Target: HicA family toxin of a bacterial type II toxin-antitoxin system

Target sequence: MAVREKRQIEGALERKGFTCRVTDHKYYYYYSLAGKKTLVKTKVSLGGKPKTIGGDLLSFMARQCKLTTPEFLELVDCTMDQKIYERVLFDRGLSLE

Starting binder sequence: QNLLRVIAKDKKSSKGDYITVLKDLDRLANNFADKNGEIYEQDAKDYVSFFIDEYSADGKVPVLGDKKLSKKEFAKLLLKYLEEVKKNQ

Backbone model:
């Protein structure tokens, strides 16, 4: 069962083209390399506890990012960059406009 | 009798939907319990919130017996189930 720190996930999302908006959660919206807001979004809870995300919560975030859990971990661990991520989205038929 | 027994008594016409709901609730309970049976309240809220998001995105509507559940009704059932699991720790 994979576990990652919230701060690691948040930082990776920001580096991979997601923009954060804070309301009841930190919402991360993917903007394409062309600068268009996409339909891809995920969220991270506010607060410092727990400091980690694992198990089914990681799987939920991965699905929201249109990835498998292993692919999402590649994004978080920075072995998948934004160019590769966008190609994955394009190949899966997502509108990047 | 708890909510899971009520769901399990229902007719076969939506049996696949019942099995999916029961498996999801069992999986949530197992995933929230740690070695010592402790569950963070925030994690429980997030699981419910993510389940609601998936209903919205997939267009799925869970069925309890012959009745479709609204998003709010499903969230209430999940929270009630998670409270029962925590109480039995």
């Amino acid at each position: 069962m994979a576990v990652r720190e919230k701060r690691q996930i948040e930082g990776a999302l920001e580096r991979k083209g997601f923009t954060c908006r804070v309301t009841d959660h930190k919402y991360y919206y993917y903007y394409s390399l062309a600068g268009k807001k996409t339909l891809v979004k995920t969220k991270v809870s506010l607060g410092g506890k727990p400091k980690t995300i694992g198990g089914d919560l990681l799987s939920f975030m991965a699905r929201q990012c249109k990835l498998t859990t292993p692919e999402f971990l590649e994004l978080v661990d920075c072995t998948m960059d934004q160019k590769i991520y966008e190609r994955v989205l394009f190949d899966r038929g997502l509108s990047l406009e | 009798q708890n909510l899971l027994r009520v769901i399990a008594k229902d007719k076969k016409s939506s049996k696949g939907d019942y099995i999916t709901v029961l498996k999801d609730l069992d999986r949530l309970a197992n995933n929230f319990a740690d070695k010592n049976g402790e569950i963070y309240e925030q994690d429980a809220k997030d699981y419910v919130s993510f389940f609601i998001d998936e209903y919205s995105a997939d267009g799925k509507v869970p069925v309890l017996g012959d009745k479709k559940l609204s998003k709010k009704e499903f969230a209430k059932l999940l929270l009630k189930y998670l409270e029962e699991v925590k109480k039995n720790q």

Nothing here is measured in a laboratory: the structures are computed, and each effect is called from how a structure prediction model rates the interface.

## Mutant 1: positions 42, 50 and 54

Does p.Gln42Ser + p.Phe50Leu + p.Glu54Asp, all on helix 2 of the starting binder, bring about stronger binding than that of this first reference?

Prediction: No, binding weakens, and the starting binder remains the reference. In it, binder Gln42 packs on target Ser45, and Phe50 fills a patch formed by target Lys43, Leu57, Phe60, Met61 and Gln64. Glu54 packs on target Phe60 and forms a salt bridge with target Arg63. The mutant has no reliably predicted placement, so its new contacts cannot be read. All three side chains become smaller, which probably costs contact, but the three effects cannot be separated.

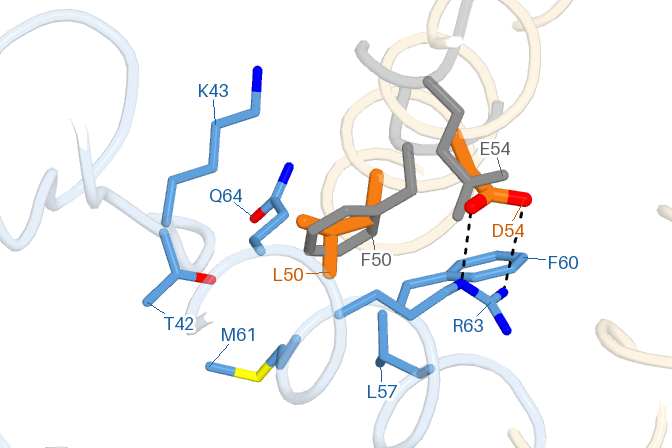
Close-up of p.Phe50Leu and p.Glu54Asp, with the old side chains in gray, the new ones in orange and target residues including Lys43, Leu57, Phe60 and Arg63 in blue. In every panel, a dashed line is a polar contact in that particular model; the text follows the consensus of the predictions, so the two can differ.

## Mutant 2: positions 43 and 49

Could p.Asp43Ile + p.Ser49Asp, two substitutions on helix 2, weaken the interaction with the target?

Prediction: Yes, it likely weakens it, and the reference is unchanged. Binder Asp43 packs on target Pro50 in the reference, while binder Ser49 hydrogen-bonds to target Lys43. The model does not settle on a dependable pose for the mutant, so the fate of both contacts is unknown. Ile43 exchanges a charged side chain for a greasy one, and Asp49 adds a negative charge. This pair alone does not show which change is responsible.

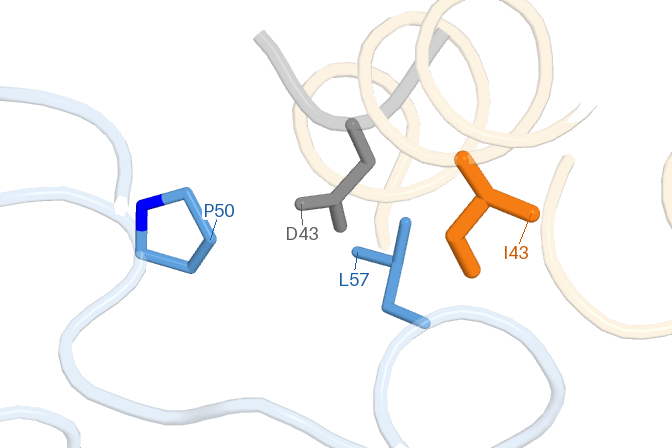
Close-up of p.Asp43Ile, with the variant laid onto the earlier design's pose, near target Pro50 and Leu57.

## Mutant 3: position 43

Suppose p.Asp43Ser were introduced into the binder on its own. What would happen to its binding?

Prediction: It would likely improve, and Ser43 is carried forward into a new reference. Binder Asp43 packs on target Pro50; Ser43 makes only marginal contact with target Pro50 and Leu57. The gain therefore does not come from a larger contact. One inference is that a small, uncharged polar side chain suits this spot beside proline and leucine better than a carboxylate does.

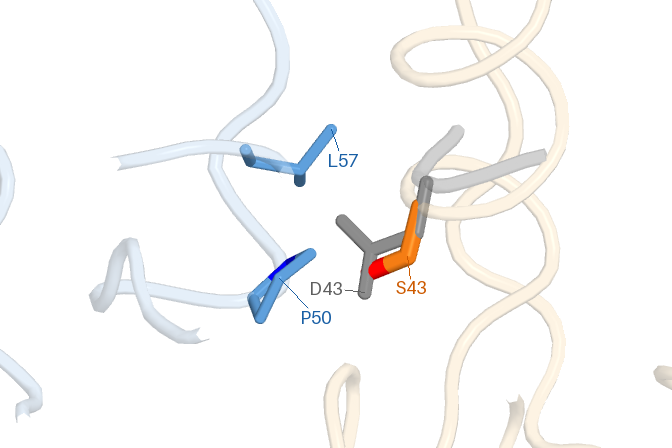
Close-up of p.Asp43Ser beside target Pro50 and Leu57.

## Mutant 4: position 51

What does p.Phe51His, on helix 2, do to the interaction with the target?

Prediction: Nothing notable; the interaction holds, and the reference keeps Phe51. There, binder Phe51 just grazes target Phe60. His51 packs on that same phenylalanine more fully, and binder Val63 also comes to pack on target Leu46. These modest gains do not translate into better predicted binding. Both side chains are aromatic, which may be why the exchange is tolerated.

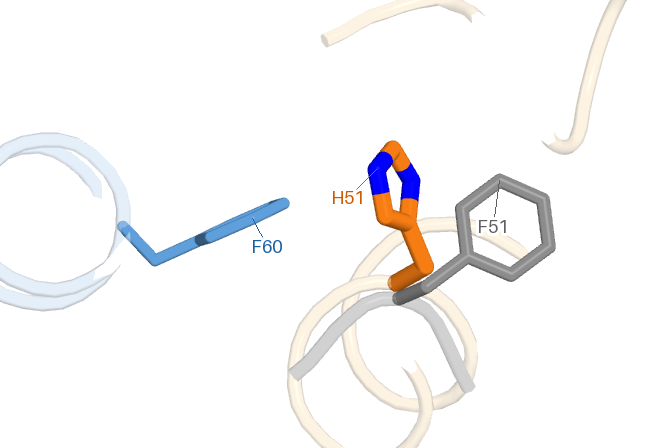
Close-up of p.Phe51His beside target Phe60.

## Mutant 5: positions 42 and 49

Does p.Gln42Leu + p.Ser49Met, again on helix 2, bring about stronger binding than that of the reference?

Prediction: No, binding weakens by a large margin, and neither substitution is kept. In the reference, binder Gln42 packs on target Ser45 and Pro50, and binder Ser49 hydrogen-bonds to target Lys43. No trustworthy arrangement is predicted for the mutant. Both replacements are hydrophobic and cannot offer side-chain hydrogen bonds of the usual kind, a likely handicap near serine and lysine. The share of the loss belonging to each is unknown.

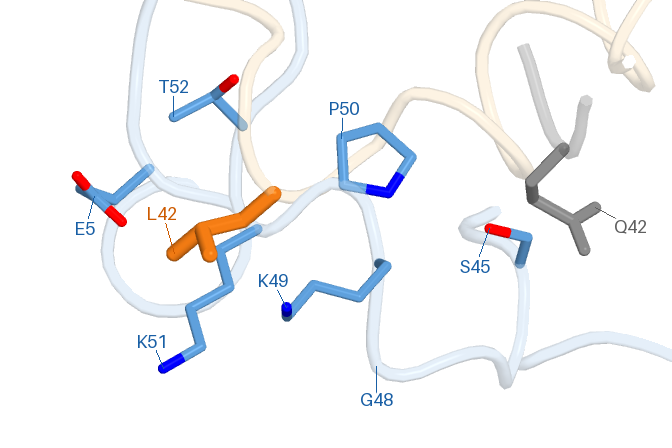
Close-up of p.Gln42Leu, with the variant laid onto the earlier design's pose, near target Ser45, Lys49 and Pro50.

## Mutant 6: positions 42, 50 and 63

Could p.Gln42Tyr + p.Phe50Asp + p.Val63Tyr, two substitutions on helix 2 and one in a loop, weaken the interaction with the target?

Prediction: Yes, it likely weakens it severely, so the reference stands. Binder Gln42 packs on target Ser45 and Pro50, and binder Phe50 covers target Lys43, Leu57, Phe60, Met61 and Gln64. Binder Val63 has no steady target contact in the reference. The mutant's own contacts remain unresolved. Placing a negative charge at position 50, amid leucine, phenylalanine and methionine, is a plausible problem, but the combination does not isolate it.

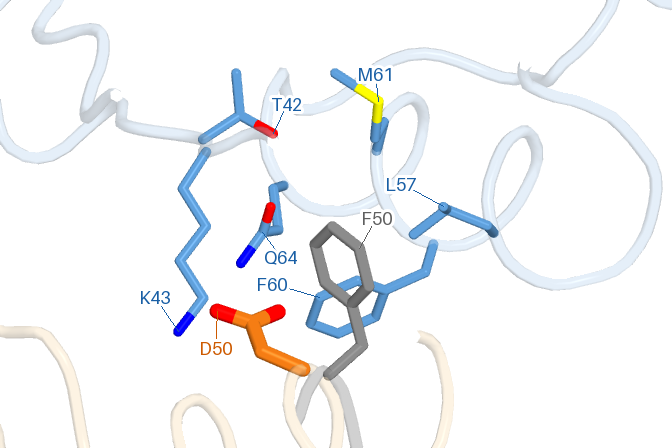
Close-up of p.Phe50Asp among target Lys43, Leu57, Phe60, Met61 and Gln64.

## Mutant 7: position 64

Suppose p.Leu64Met were introduced into a binder loop. What would happen to its binding?

Prediction: Probably little change at all, and Leu64 stays in the reference. Neither Leu64 nor Met64 holds a steady contact with the target. Elsewhere, binder Leu28 now packs on target Asp56 and binder Tyr47 on target Leu57, yet the predicted binding does not rise. Swapping one flexible hydrophobic side chain for another, away from the target, is a mild change, consistent with this result.

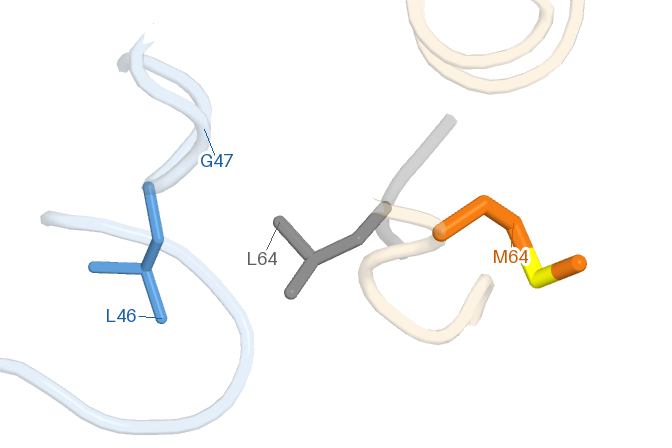
Close-up of p.Leu64Met, with target Leu46 and Gly47 drawn.

## Mutant 8: position 32

What does p.Phe32Trp, on helix 1, do to the interaction with the target?

Prediction: It loosens the interaction, and the reference keeps Phe32. Binder Phe32 packs on target Leu57. With Trp32 the predicted pose is too uncertain to say whether that contact survives. Tryptophan is also aromatic but larger, so the inference is that this position has limited room for extra bulk.

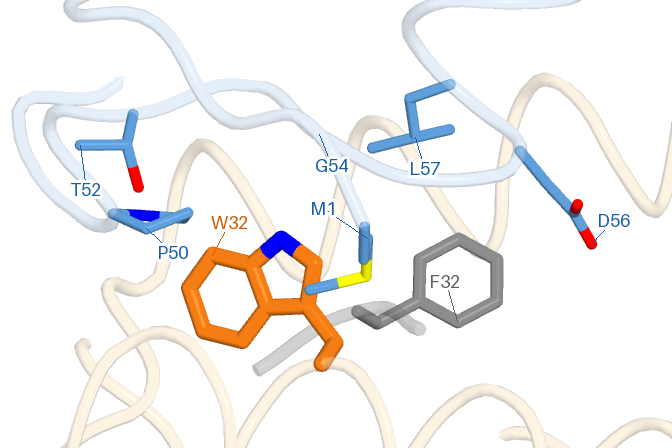
Close-up of p.Phe32Trp, with the variant laid onto the earlier design's pose, near target Pro50, Asp56 and Leu57.

## Mutant 9: positions 32, 40 and 50

Does p.Phe32Gly + p.Tyr40Phe + p.Phe50Tyr, spread over helix 1, a loop and helix 2, bring about stronger binding than that of the reference?

Prediction: No, binding weakens greatly, and none of the three is adopted. In the reference, binder Phe32 packs on target Leu57, Tyr40 on target Lys49 and Pro50, and Phe50 on target Lys43, Leu57, Phe60, Met61 and Gln64. The mutant's interface cannot be placed with confidence. Gly32 removes an entire aromatic side chain, a likely source of lost contact, though the other two changes may contribute.

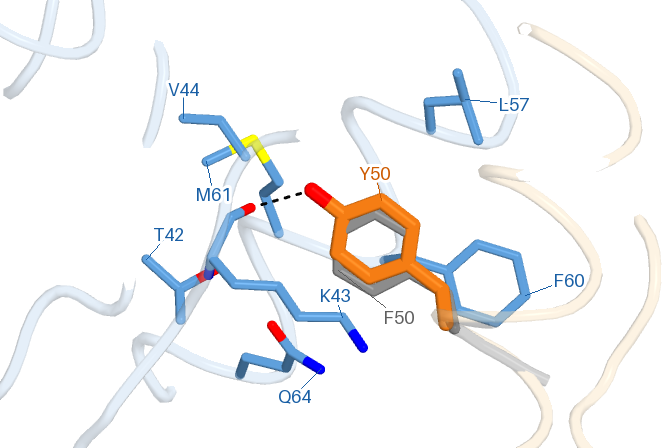
Close-up of p.Phe50Tyr among target Lys43, Leu57, Phe60, Met61 and Gln64.

## Mutant 10: position 33

Could p.Ala33Trp, in a binder loop, weaken the interaction with the target?

Prediction: Yes, it likely weakens it, and Ala33 remains in the reference. Ala33 makes no steady contact with the target, so no direct interaction is lost by removing it. The mutant's pose is unsettled, leaving the role of Trp33 unclear. Tryptophan is far bulkier than alanine, and that size may disturb the surroundings.

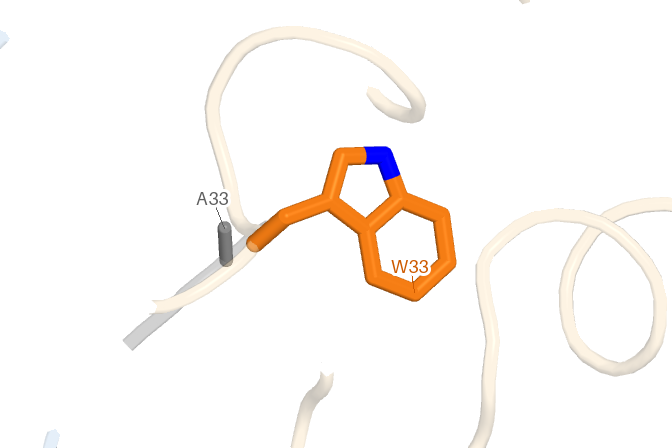
Close-up of p.Ala33Trp, with the variant laid onto the earlier design's pose and no target residue close enough to be drawn.

## Mutant 11: position 53

Suppose p.Asp53Gln were introduced into helix 2. What would happen to its binding?

Prediction: It would probably weaken a great deal, so the reference retains Asp53. Binder Asp53 forms a salt bridge with target Lys43 and a hydrogen bond to target Gln64. No confident view of Gln53's contacts emerges. Glutamine remains polar but has no negative charge, so it cannot replace the salt bridge; that is the likeliest reason for the loss.

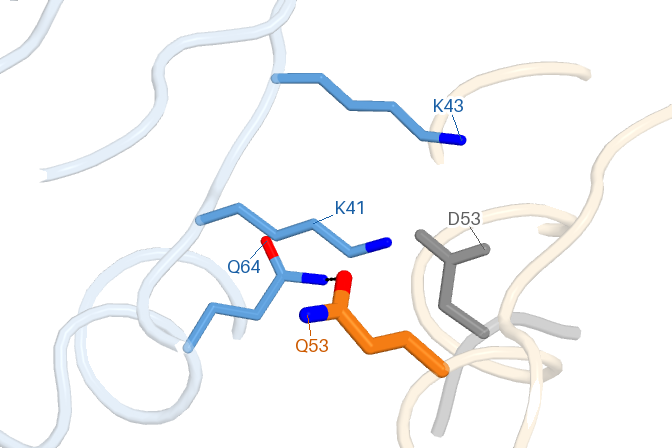
Close-up of p.Asp53Gln near target Lys41, Lys43 and Gln64.

## Mutant 12: position 47

What does p.Tyr47Met, on helix 2, do to the interaction with the target?

Prediction: It loosens the interaction, and Tyr47 stays. In the reference, binder Tyr47 packs on target Asp56 and Phe60. The model gives no firm position for the mutant. Methionine is hydrophobic but lacks both the aromatic ring and the hydroxyl group, and losing these features may explain the weaker prediction.

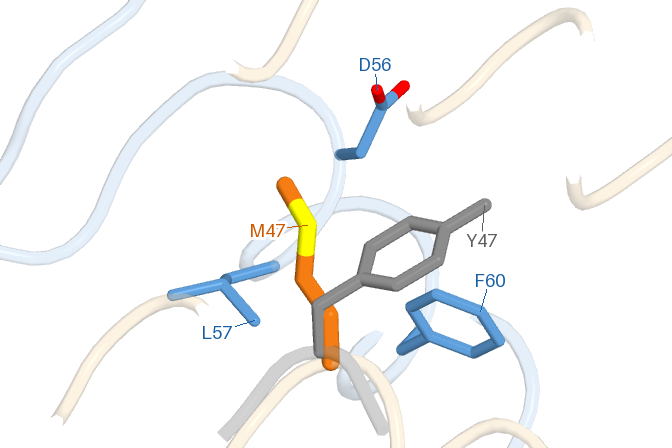
Close-up of p.Tyr47Met near target Asp56, Leu57 and Phe60.

## Mutant 13: position 50

Does p.Phe50Thr, alone on helix 2, bring about stronger binding than that of the reference?

Prediction: No, binding weakens sharply, and Phe50 is retained. Here no other substitution shares the blame. Binder Phe50 packs on target Lys43, Leu57, Phe60, Met61 and Gln64, the broadest packing contact in the reference. The mutant's pose is not dependable enough to show what Thr50 touches. Threonine is smaller and more polar, so it probably cannot cover this largely hydrophobic patch.

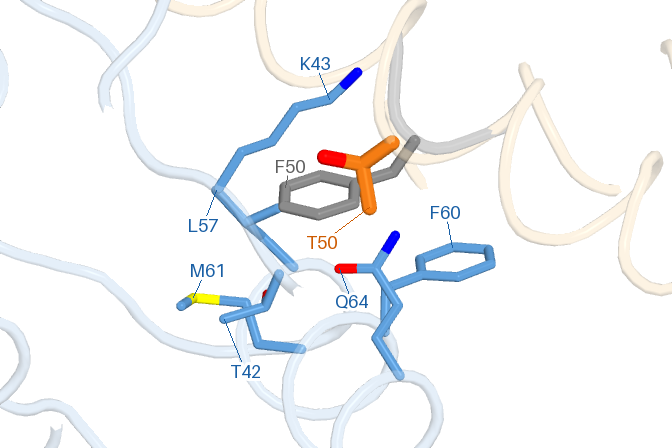
Close-up of p.Phe50Thr among target Lys43, Leu57, Phe60, Met61 and Gln64.

## Mutant 14: position 46

Could p.Asp46Pro, within helix 2, weaken the interaction with the target?

Prediction: Yes, it likely weakens it strongly, and the reference keeps Asp46. Binder Asp46 hydrogen-bonds to target Ser45 and packs on target Leu57. The mutant's contacts are left undetermined. Proline is poorly suited to the interior of a helix, so damage to helix 2, which carries most of the interface, is a reasonable inference.

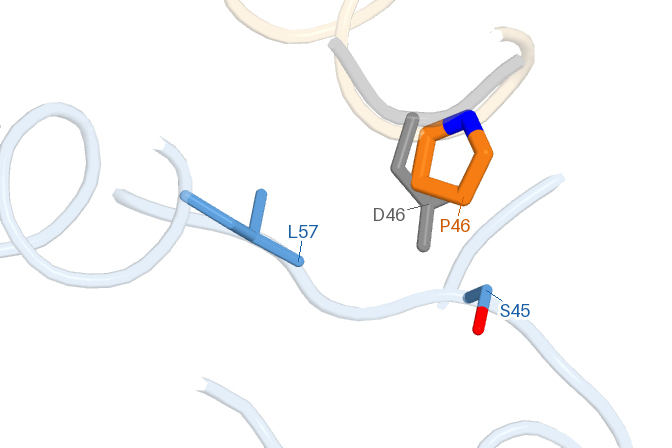
Close-up of p.Asp46Pro near target Ser45 and Leu57.

## Mutant 15: positions 31 and 53

Suppose p.Asn31Leu + p.Asp53Asn were introduced on helices 1 and 2. What would happen to its binding?

Prediction: It would probably weaken markedly, and neither substitution is kept. Binder Asn31 lightly touches target Met1 and Asp56 in the reference, while Asp53 has its salt bridge with target Lys43 and hydrogen bond to target Gln64. The mutant cannot be placed reliably. Asn53 is close in size to Asp53 but uncharged, so loss of the salt bridge is again a likely factor; the contribution of Leu31 stays unknown.

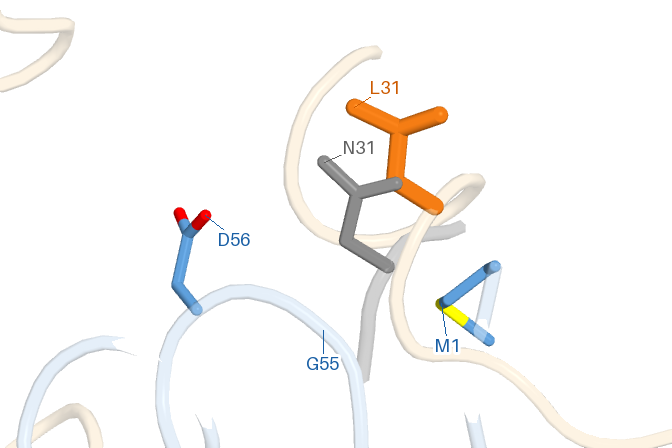
Close-up of p.Asn31Leu, with the variant laid onto the earlier design's pose, near target Met1, Gly55 and Asp56.

## Mutant 16: positions 47 and 51

What does p.Tyr47Lys + p.Phe51Asn, on helix 2, do to the interaction with the target?

Prediction: It loosens the interaction considerably, leaving the reference as it is. Binder Tyr47 packs on target Asp56 and Phe60, and binder Phe51 lightly touches target Phe60. There is no credible predicted pose for the pair. Both substitutions remove an aromatic ring near target Phe60, which probably hurts, although their separate effects are not known.

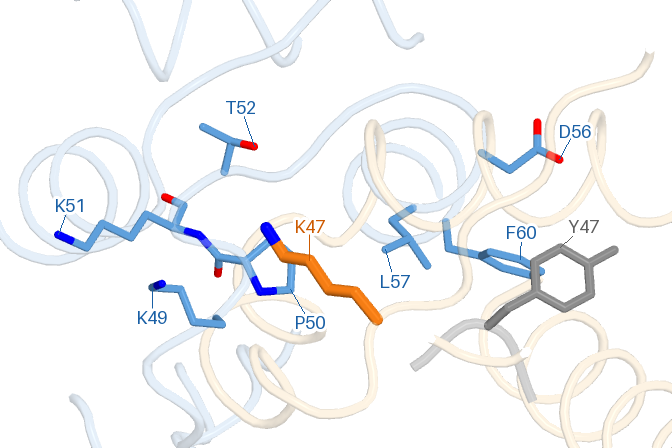
Close-up of p.Tyr47Lys, with the variant laid onto the earlier design's pose, near target Asp56, Leu57 and Phe60.

## Mutant 17: positions 42, 81 and 83

Does p.Gln42Glu + p.Tyr81Lys + p.Glu83Arg, one substitution on helix 2 and two on helix 3, bring about stronger binding than that of the reference?

Prediction: Yes, stronger binding results, and all three substitutions enter the new reference. Binder Gln42 packs on target Ser45 and Pro50; Glu42 packs instead on target Gly47 and Lys49. A negative side chain beside a lysine is plausibly favorable. Positions 81 and 83 have no steady target contact before or after, so their part in the gain, if any, is not visible in the contacts.

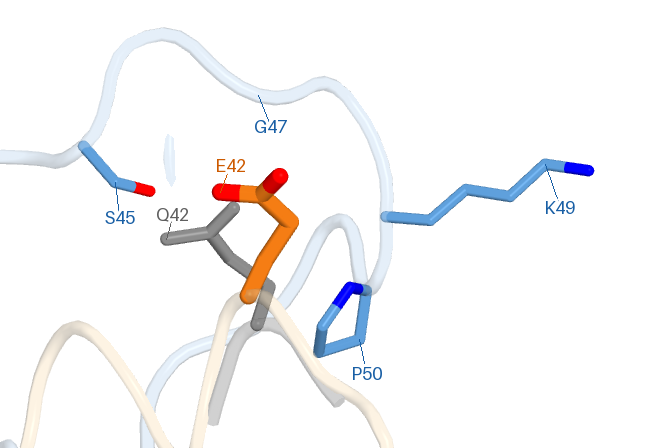
Close-up of p.Gln42Glu near target Ser45, Gly47, Lys49 and Pro50.

## Mutant 18: position 49

Could p.Ser49Asp, now alone on helix 2, weaken the interaction with the target?

Prediction: Unlikely; it should strengthen it, and Asp49 joins the reference. Binder Ser49 hydrogen-bonds to target Lys43, whereas Asp49 hydrogen-bonds to target His25. Nearby, binder Tyr40 packs on target Lys49, and the Glu42 side chain gains hydrogen bonds to target Ser45 and to the backbone of target Lys49. The new polar contacts offer a plausible reason. Asp49 also appears in the weaker mutant 2, but there it accompanies Ile43 in a different background, so it is not harmful in every setting.

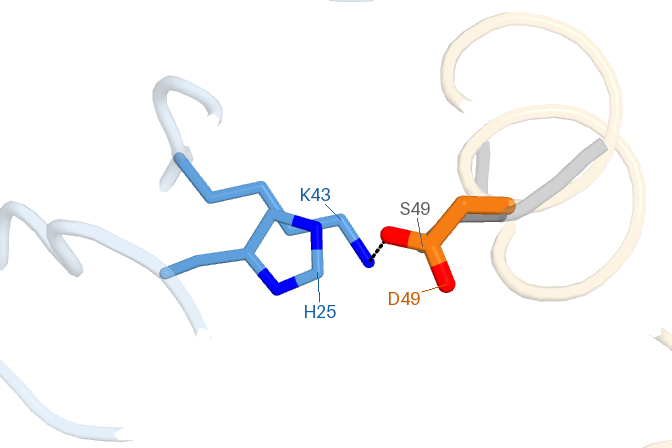
Close-up of p.Ser49Asp near target His25 and Lys43.

## Mutant 19: positions 3 and 23

Suppose p.Leu3Tyr + p.Lys23Val were introduced on two of the binder's own strands. What would happen to its binding?

Prediction: It would likely improve, and both substitutions are carried forward. Neither position has a steady target contact before or after, so the interface contacts do not explain the gain. An indirect effect through the binder's fold is possible, but nothing here demonstrates it, and the two contributions cannot be told apart.

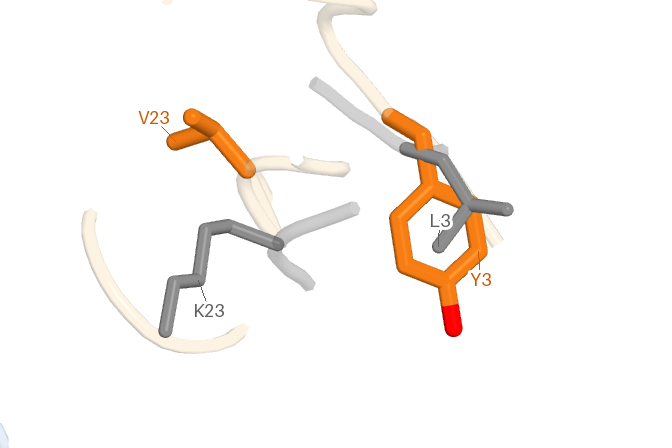
Close-up of p.Lys23Val and p.Leu3Tyr, with no target residue close enough to be drawn.

## The final reference

The last mutant is the best design overall, with predicted binding far stronger than that of the starting binder. It combines p.Leu3Tyr + p.Lys23Val + p.Gln42Glu + p.Asp43Ser + p.Ser49Asp + p.Tyr81Lys + p.Glu83Arg.

Final binder sequence: QNYLRVIAKDKKSSKGDYITVLVDLDRLANNFADKNGEIYEESAKDYVDFFIDEYSADGKVPVLGDKKLSKKEFAKLLLKKLREVKKNQ

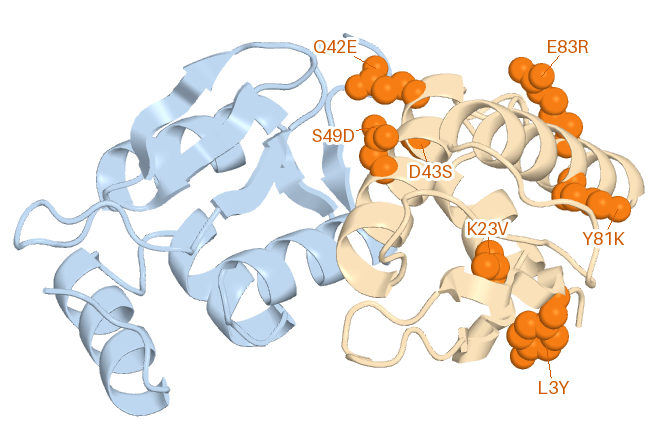
The whole final complex, with the target in pale blue, the binder in pale orange and the side chains that differ from the start as orange spheres.

## What does this target want from a binder?

The predictions favor a helix that joins a hydrophobic center to well-placed negative charges. Binder Phe50 is the center, packing against target Leu57, Phe60 and Met61. Threonine alone is predicted to be much worse there, and leucine, aspartate and tyrosine all occur in weaker combinations. Keep phenylalanine. Tyr47 and Phe32 support it: methionine at 47 and tryptophan at 32 each weaken the prediction. Position 51 is more forgiving, since histidine holds level, though asparagine appears in a much weaker pair.

Acidic side chains answer the target's basic and polar residues. Asp53 faces target Lys43, and losing its charge goes with a large predicted loss. Glu54 and Arg27 form salt bridges with target Arg63 and Asp56, but neither is tested alone. Asp49 reaches target His25 and is favored in the later background. Glu42 contacts target Lys6, Ser45 and Lys49 in the final complex; its benefit arrives with two other substitutions, so it remains probable rather than proven. Asp46 is worth keeping, and proline there should be avoided.

Charge is not welcome everywhere: at position 43, beside target Pro50, small polar serine is favored over aspartate. Avoid bulky tryptophan at position 33. Finally, residues far from the target may matter too, as the gain with Tyr3 and Val23 suggests, but the contacts do not reveal why.